Researcher: The target is the TrmB N-terminal domain-containing transcription regulator from Salinarchaeum.

Target sequence: MAVVESEARRAMCSEIESPTAKLVYLSLAEQGRASVQELQDRLGEPRITLYGVLDSLVDCGVVEVDRGSGGSVYAPA

Starting antibody Fv, numbered sequentially along each chain: VH: EVQLVESGGGLVQPGGSLRLSCAASGFTLSDYFLHWVRQAPGKGLEWVAVIYSGDDFTAYADSVKGRFTISADTSKNTAYLQMNSLRAEDTAVYYCARGRIGSYFYAKYWGQGTLVTVSS VL: DIQMTQSPSSLSASVGDRVTITCRASQDFVFGRAWYQQKPGKAPKLLIYSAYKLASGVPSRFSGSGSGTDFTLTISSLQPEDFATYYCQQLGYDTFTFGQGTKVEIK

Co-folded model of the target and the binder:
């Protein structure tokens, strides 16, 4: 179970080893939870790129998302 | 249950306009990314546009930029695709599709499609 | 712009066969690898997301693998209900890109 999940996570997480994915994760971890707009303001990356990176980070389980009336807010899991 | 129902397709002349509707039920539209994806007869799938009204976000394929506008009316739980300056190559079945919760990429729920025919 | 090429464009197979479909992207800067199944007159159905994860209700005979520019869909033992057209999908830098489709027909 743990070994199989680790292999699947490693395969999935290879997409999130990109410099941009690491930068997004570090921004959340060091500068606090953020919306996509706040991440764009911090990092200067296009919103489409941020949504793609965040989707991968959430699917990999290292980021969580909280969806409210003011939009989605992301934080380290 | 989650359902998406497209409507508003029909026959239109080149240069004309048409507005498609995607009525959503079983979920709150503003909480999800909603996409339009089209398929020309006998051809493959082509992404057209996305809206995430929770973040005031829209994006379009290059083939439709400047001609198509995606929008949503949260009070009616309905998304729209306004199509202007229509061309023969816009002829297709138009699907609306919703991602998995919070997901931008993966279209899990699809409507049945509505046919748009652009011809003289 | 990301271009997606599926191989093969069509194939004929028998019930019980192992079927492999390959998708190749023109660039490695992509996210969100997925596979969809579509039958005539129906909307597409999500099979695989995040390269290898099965969508809810999809039989375990379907699997996905691969990374970088190449990834595959495998059907380990083809069933009668699997005769359909299959599309790969990737998220490019600023757009979704679908492959052109692979039609799987009964032999």
């Amino acid at each position: 179970m743990a070994v199989v999940e680790s292999e699947a996570r490693r395969a999935m997480c290879s997409e999130i080893e990109s410099p941009t994915a690491k930068l997004v994760y570090l921004s959340l971890a060091e500068q606090g939870r953020a919306s996509v707009q706040e991440l764009q303001d911090r990092l200067g990356e296009p919103r489409i790129t941020l949504y793609g990176v965040l989707d991968s980070l959430v699917d990999c389980g290292v980021v969580e998302v909280d969806r409210g009336s003011g939009g989605s807010v992301y934080a380290p899991a | 249950e989650v359902q998406l129902v497209e409507s508003g397709g029909g026959l239109v002349q080149p240069g004309g306009s048409l507005r498609l509707s995607c009525a959503a039920s079983g979920f709150t539209l503003s909480d999800y990314f909603l996409h339009w994806v089209r398929q020309a007869p006998g051809k493959g799938l082509e992404w057209v546009a996305v809206i995430y009204s929770g973040d005031d976000f829209t994006a379009y394929a290059d083939s439709v930029k400047g001609r198509f506008t995606i929008s949503a009316d949260t009070s009616k739980n309905t998304a729209y695709l306004q199509m202007n300056s229509l061309r023969a190559e816009d002829t297709a079945v138009y699907y609306c599709a919703r991602g998995r919760i919070g997901s931008y990429f993966y279209a899990k729920y699809w409507g049945q499609g509505t046919l748009v025919t652009v011809s003289s | 712009d990301i271009q997606m090429t599926q191989s093969p464009s069509s194939l004929s197979a028998s019930v019980g066969d192992r079927v492999t479909i390959t998708c190749r992207a023109s660039q490695d800067f992509v996210f969100g690898r997925a596979w969809y199944q579509q039958k005539p007159g129906k909307a597409p159905k999500l099979l695989i997301y995040s390269a290898y994860k099965l969508a809810s209700g999809v039989p375990s005979r379907f699997s996905g693998s691969g990374s970088g520019t190449d990834f595959t869909l495998t059907i380990s033992s083809l069933q009668p209900e699997d005769f359909a057209t299959y599309y790969c999908q990737q998220l490019g830098y600023d757009t979704f890109t679908f492959g052109q489709g692979t039609k799987v027909e009964i032999k």

Modeller: All structures and changes in binding here are computed predictions, not laboratory measurements.

Researcher: The first candidate is L:Y52D, with L: marking the binder's light chain, H: its heavy chain, and target residues unprefixed. L:Tyr52, in CDR-L2, has no stable contact with the target. How does predicted affinity compare with the starting design, our reference?

Modeller: It matches closely, so the reference stays. The aspartate also finds no partner, which probably explains the indifference.

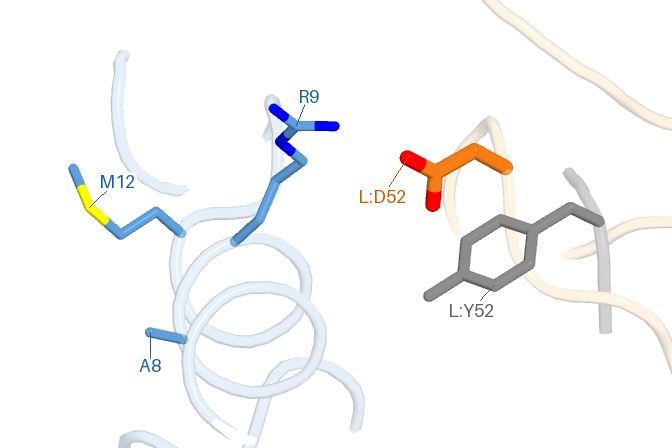
L:Y52D near target Ala8, Arg9 and Met12, with the old side chain gray, the new one orange and target residues blue. Only one of the repeated predictions is pictured each time, with dashes for its possible hydrogen bonds; the text counts only contacts that most of the models share.

Researcher: In H:D31N/H:I101Y, H:Asp31 of CDR-H1 grazes Arg67, while H:Ile101 of CDR-H3 holds no lasting contact. True or false: the pair weakens predicted binding.

Modeller: False; it barely shifts. Neither new residue engages the target, and H:Phe105 stops packing against Asp55. Both mutated positions seem peripheral.

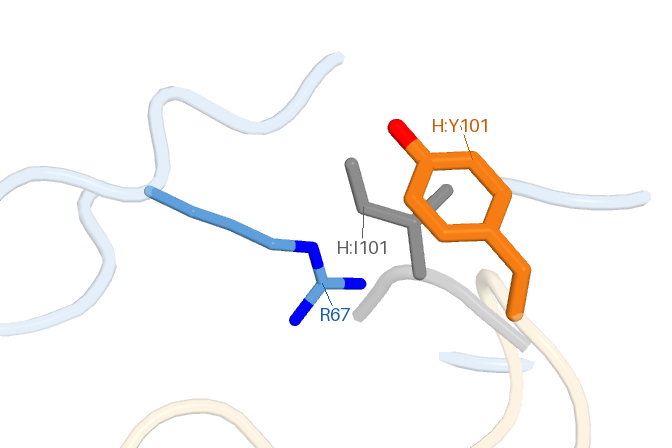
H:I101Y with target Arg67.

Researcher: H:G102A adds a methyl group in CDR-H3, where the glycine brushes Asp55 and Arg67. Is that neutral?

Modeller: Yes, neutral in the prediction. The alanine brushes only Arg67, so the loop apparently accommodates the methyl without gaining useful packing.

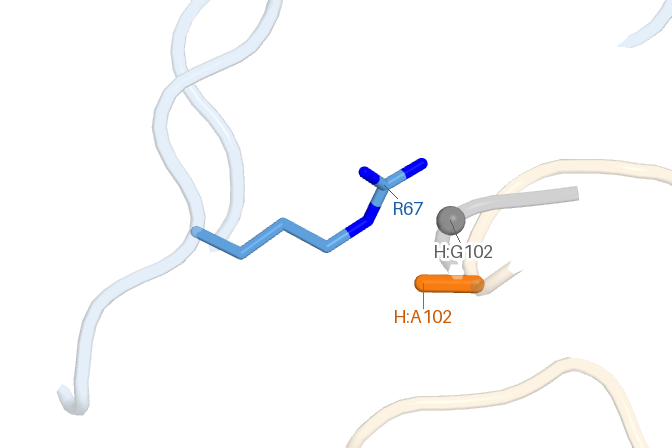
H:G102A with target Arg67.

Researcher: H:R100Y/L:Y52M replaces a CDR-H3 arginine that forms a salt bridge with Asp59, along with the unengaged L:Tyr52. How does it compare?

Modeller: Predicted affinity is about level with the reference. H:Tyr100 makes no stable contact, and L:Met52 just reaches Met12. L:Phe31 gains a backbone hydrogen bond to Ser56, while L:Tyr93 leaves Pro46. The salt bridge may be dispensable, though compensation could mask its loss.

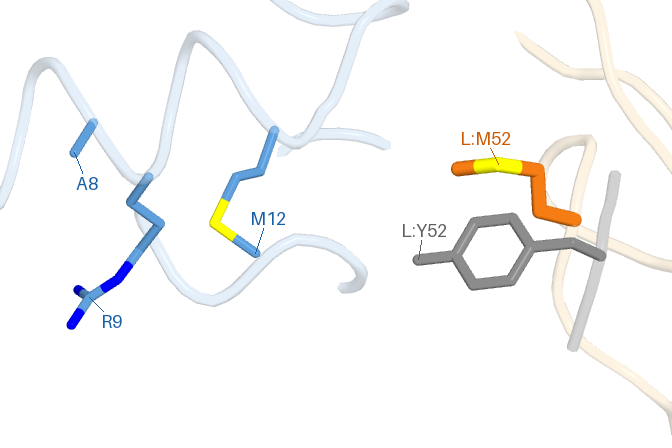
L:Y52M with target Ala8, Arg9 and Met12.

Researcher: H:D31Y/H:I101K revisits the aspartate grazing Arg67 and the isoleucine without a partner. True or false: binding is expected to weaken.

Modeller: False; it is predicted to hold steady. H:Tyr31 packs against Ser69, H:Lys101 remains unengaged, and the H:Arg100 salt bridge disappears. Both positions seem to tolerate quite different chemistry.

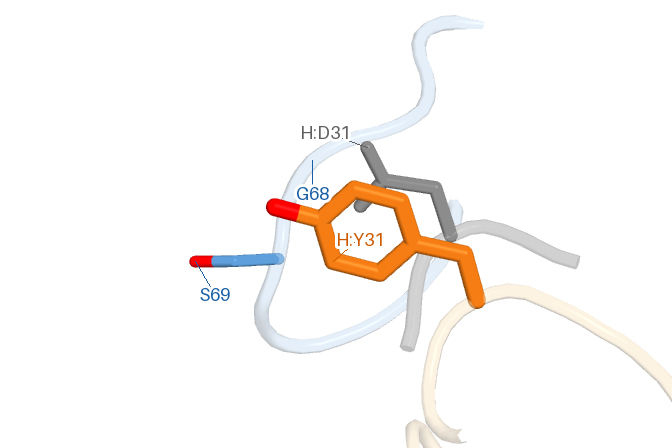
H:D31Y with target Gly68 and Ser69.

Researcher: L:Y52L puts leucine in place of the tyrosine that has no firm contact. Is this a neutral mutation?

Modeller: Yes, by the computed result. Leucine does not settle against the target either, so its hydrophobic surface presumably has nothing to bury itself against.

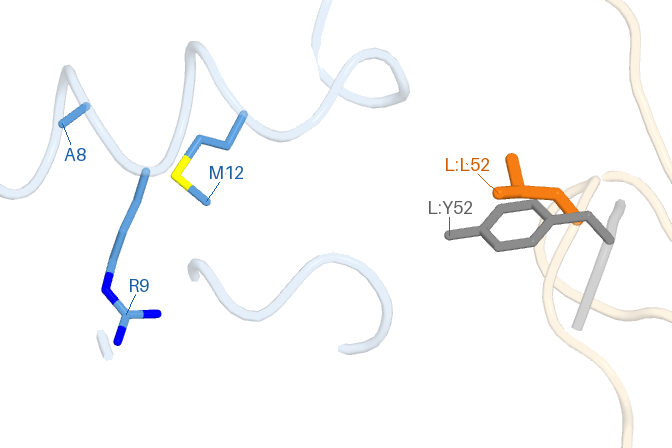
L:Y52L with target Ala8, Arg9 and Met12.

Researcher: H:F105V shrinks a CDR-H3 side chain that lies against Gly52 and Asp55 on a target helix. Where does that leave affinity?

Modeller: Close to the reference, the prediction says. The ring's packing is gone, but the valine's backbone hydrogen-bonds to Asp55. That may offset the loss, or the ring may contribute little.

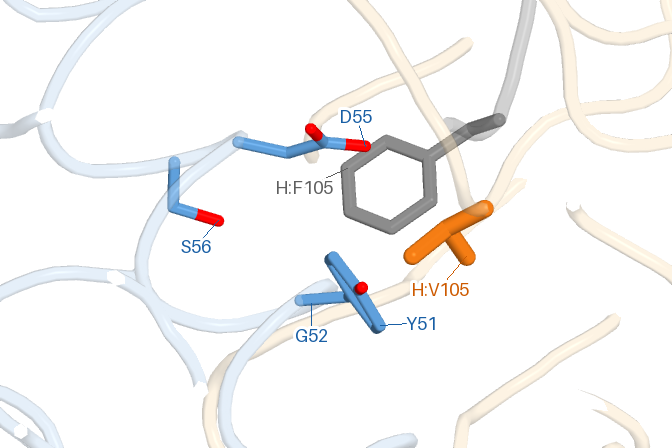
H:F105V with target Tyr51, Gly52, Asp55 and Ser56.

Researcher: H:S103D replaces a CDR-H3 serine that hydrogen-bonds to Asp55. True or false: predicted binding gets weaker.

Modeller: False; it hardly moves. The new carboxylate sits near the negative Asp55 and Asp59, and H:Arg100 loses its salt bridge. Like charges ordinarily repel, so the contacts don't explain this tolerance.

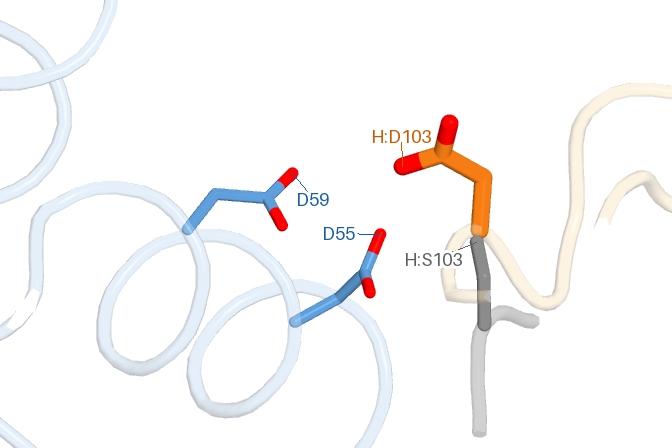
H:S103D with target Asp55 and Asp59.

Researcher: In L:V30S/L:A51V, L:Val30 of CDR-L1 has no regular partner, and L:Ala51 of CDR-L2 skims Glu15 in a target loop. Is the pair neutral?

Modeller: No, it's predicted to be beneficial, and it becomes the reference. Both new residues only skim Glu15. However, L:Phe29 now packs against Thr49, and L:Phe31 against Glu15 and Ser56, while the H:Arg100 salt bridge is lost. The pair may help seat the CDR-L1 aromatic rings, though neither mutation can be credited alone.

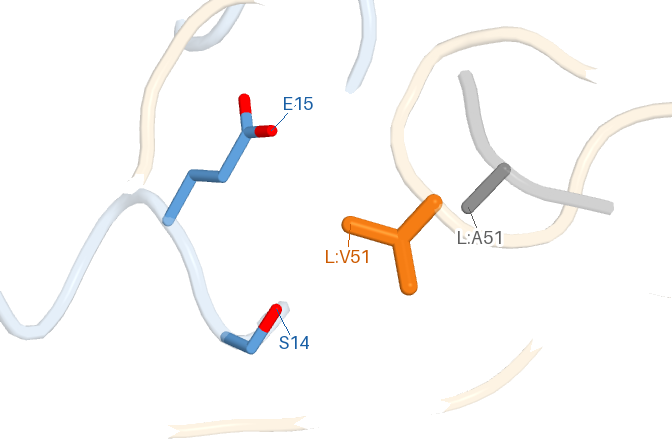
L:A51V with target Ser14 and Glu15.

Researcher: Next is H:D55W. H:Asp55, in CDR-H2, both hydrogen-bonds to the target's Tyr51 and rests against it. How does this candidate compare with the new reference?

Modeller: It falls far short in predicted affinity, and no reliable bound arrangement emerges. Tryptophan probably crowds a site suited to a small polar residue, and it cannot accept hydrogen bonds as a carboxylate does.

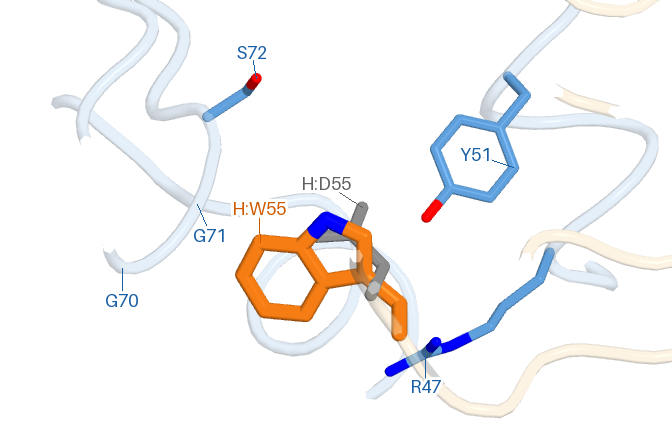
H:D55W with target Arg47, Tyr51, Gly70, Gly71 and Ser72.

Researcher: H:F33Y adds a hydroxyl to the CDR-H1 ring that packs against Tyr51. True or false: this weakens modelled binding.

Modeller: False, it is predicted to bind more strongly and is carried forward as the reference. The ring stays against Tyr51. H:Tyr52 trades its Tyr51 packing for a hydrogen bond to Arg67, and H:Asp55 gains packing and a hydrogen bond with Ser72. The hydroxyl may act indirectly, settling CDR-H2 against the target's strands.

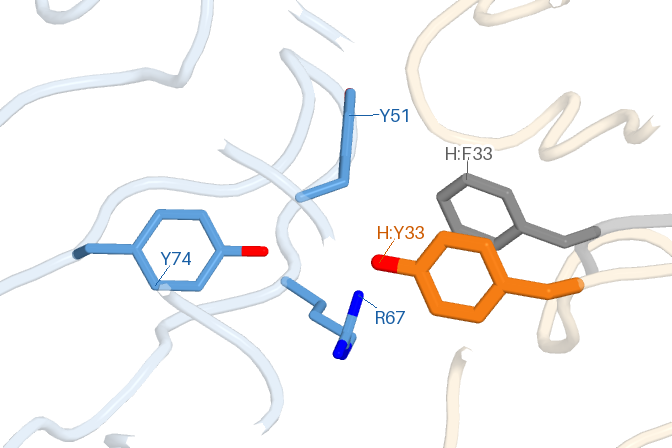
H:F33Y with target Tyr51, Arg67 and Tyr74.

Researcher: L:Y93N replaces the CDR-L3 tyrosine lying against Pro46. Is that neutral for binding?

Modeller: No, it's predicted to be highly detrimental. The asparagine's backbone hydrogen-bonds to Thr49, but the Pro46 packing is gone. So are the hydrogen bonds from H:Asp55 to Ser72 and from H:Tyr104 to the Ile48 backbone, and L:Phe29's packing against Thr49. Aromatic rings stack well on proline, and this one probably steadies both chains on the target.

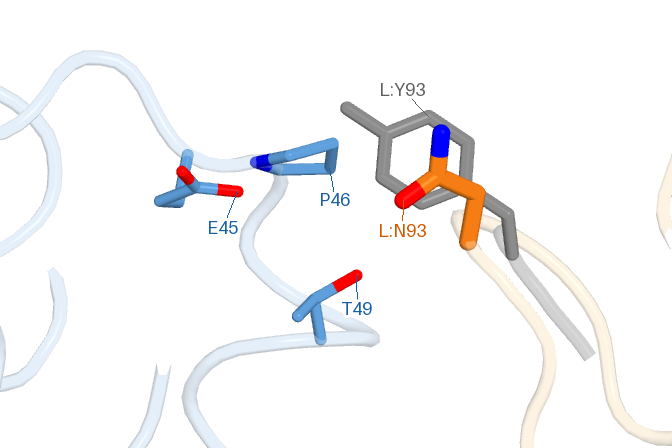
L:Y93N with target Glu45, Pro46 and Thr49.

Researcher: H:Y33R/H:Y52S changes the ring against Tyr51 and the CDR-H2 tyrosine bonded to Arg67. How does it measure up?

Modeller: Its predicted binding is far below the reference, and its placement on the target is uncertain. Removing both rings probably dismantles the surface facing Tyr51, and the arginine could repel Arg67. The two effects cannot be separated.

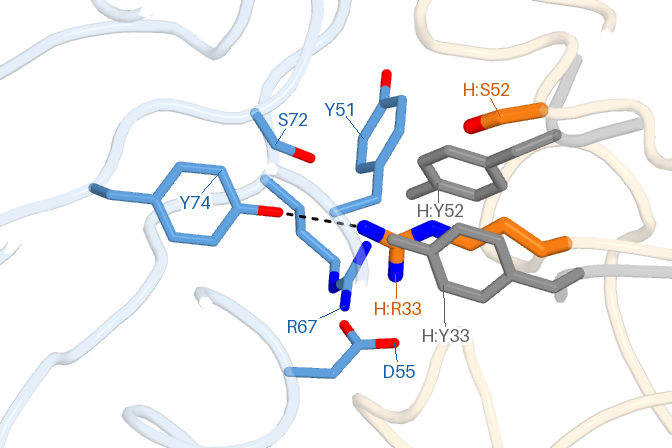
H:Y33R/H:Y52S with target Tyr51, Asp55, Arg67, Ser72 and Tyr74.

Researcher: Now L:Y52D/L:Y93N. In the current reference, L:Tyr52 hydrogen-bonds to the Met12 backbone, and L:Tyr93 rests on Pro46. True or false: the pair weakens binding.

Modeller: True, it is predicted to be much weaker, with no dependable docking position. L:Y93N alone causes a large drop, so losing that ring could account for the result.

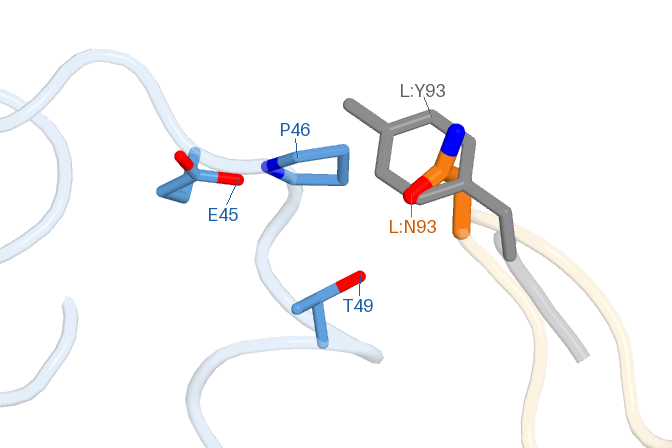
L:Y93N with target Glu45, Pro46 and Thr49.

Researcher: In H:F57A/L:D94A, H:Phe57 of CDR-H2 packs against Arg47, Ile48 and Tyr51, and L:Asp94 of CDR-L3 against Pro46. Is trimming both neutral?

Modeller: No, the predicted loss is large, and the complex cannot be modelled with confidence. Alanine probably leaves too little side chain to cover the start of that helix and the loop before it. Either mutation, or both, could be responsible.

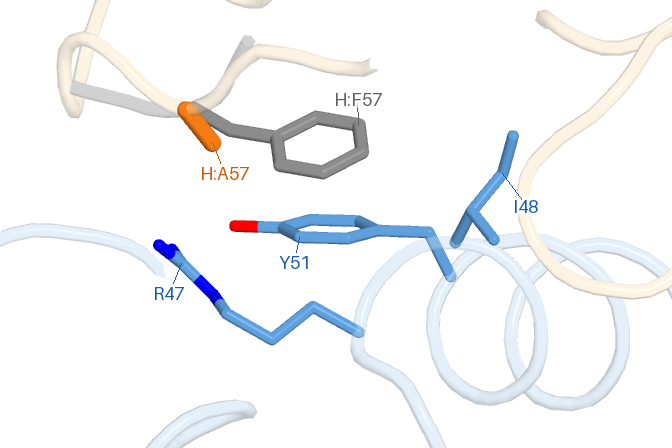
H:F57A, laid onto the reference's pose, with target Arg47, Ile48 and Tyr51.

Researcher: L:K53H/L:T95V alters two faint contacts, L:Lys53 of CDR-L2 with Asp59 and L:Thr95 of CDR-L3 with Ile48. How does its affinity compare?

Modeller: It is predicted to fall well short. L:His53 loses touch with Asp59, while L:Val95 still grazes Ile48. H:Ser103 gains a hydrogen bond to Asp55, and L:Leu91 packs against Ile48. Meanwhile, packing is lost between H:Asp55 and Ser72, H:Ala59 and Ile48, and H:Tyr104 and target Asp55. The heavy chain may sit less snugly, but the contacts don't clearly explain so large a drop.

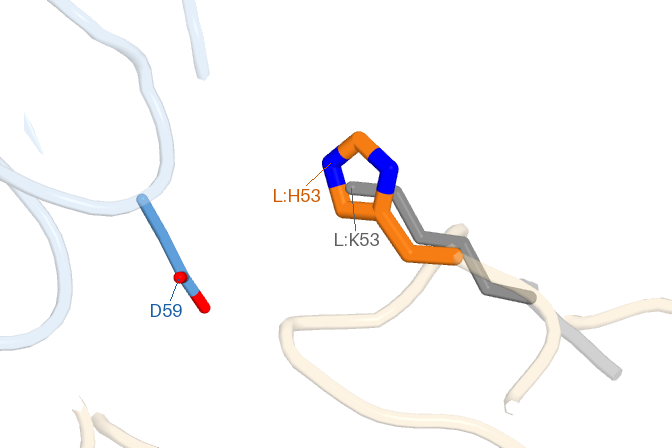
L:K53H with target Asp59.

Researcher: Take L:Y52D alone on the current reference, where the tyrosine hydrogen-bonds to the Met12 backbone. True or false: predicted binding weakens.

Modeller: False, it strengthens in the prediction, and this candidate becomes the reference. The aspartate has no stable target contact, so the contacts leave the gain unexplained. The same mutation is neutral in the starting design, suggesting that its effect depends on the mutations adopted since.

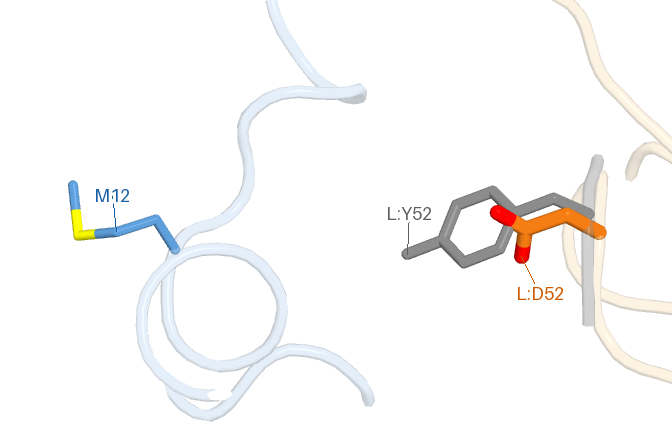
L:Y52D with target Met12.

Researcher: Which design is best overall?

Modeller: That one, carrying H:F33Y/L:V30S/L:A51V/L:Y52D. It is predicted to bind far better than the start, with moderate confidence in the modelled interface.

Final sequence: VH: EVQLVESGGGLVQPGGSLRLSCAASGFTLSDYYLHWVRQAPGKGLEWVAVIYSGDDFTAYADSVKGRFTISADTSKNTAYLQMNSLRAEDTAVYYCARGRIGSYFYAKYWGQGTLVTVSS VL: DIQMTQSPSSLSASVGDRVTITCRASQDFSFGRAWYQQKPGKAPKLLIYSVDKLASGVPSRFSGSGSGTDFTLTISSLQPEDFATYYCQQLGYDTFTFGQGTKVEIK

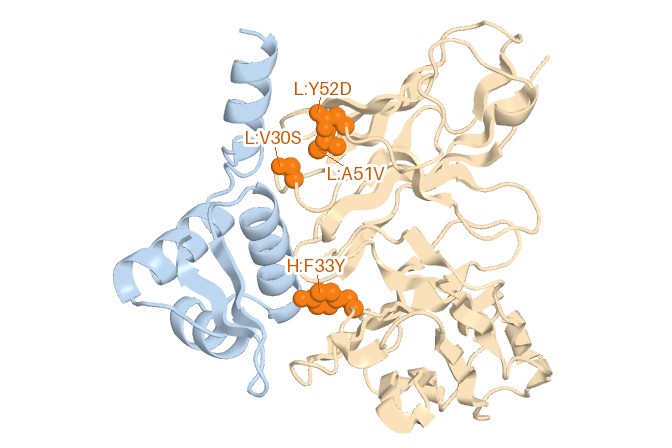
The final complex, with the target pale blue, the binder pale orange and side chains that differ from the start as orange spheres.

Researcher: What does this target want from a binder?

Modeller: The predictions favor aromatic packing along the helix running from Arg47 to Ser56. H:Tyr33 and H:Phe57 meet Tyr51, and H:Tyr104 lies across Tyr51, Gly52 and Asp55. H:Phe57, H:Trp47, H:Ala59 and L:Phe96 surround the hydrophobic Ile48. L:Phe29 covers Thr49, while L:Phe31 reaches Ser18, Ala21, Val53 and Ser56.

Just before that helix, they favor the ring of L:Tyr93 against Glu45 and Pro46, with L:Asp94 alongside. Toward the strands, they favor hydrogen bonding, from the compact H:Asp55 to Tyr51 and Ser72, and from H:Tyr52 to Arg67. Away from the main contacts, they favor L:Ser30 paired with L:Val51 and, in this combination, L:Asp52.

Positions H:31 and H:101 to H:103 look tolerant in the starting design, and the salt bridge to Asp59 appears optional. The predictions argue against a bulky residue at H:55, losing the ring at L:93, replacing both H:Tyr33 and H:Tyr52 with nonaromatic residues, or trimming H:Phe57 and L:Asp94 together. They also disfavor L:K53H/L:T95V, a sign that even residues making faint contacts can matter.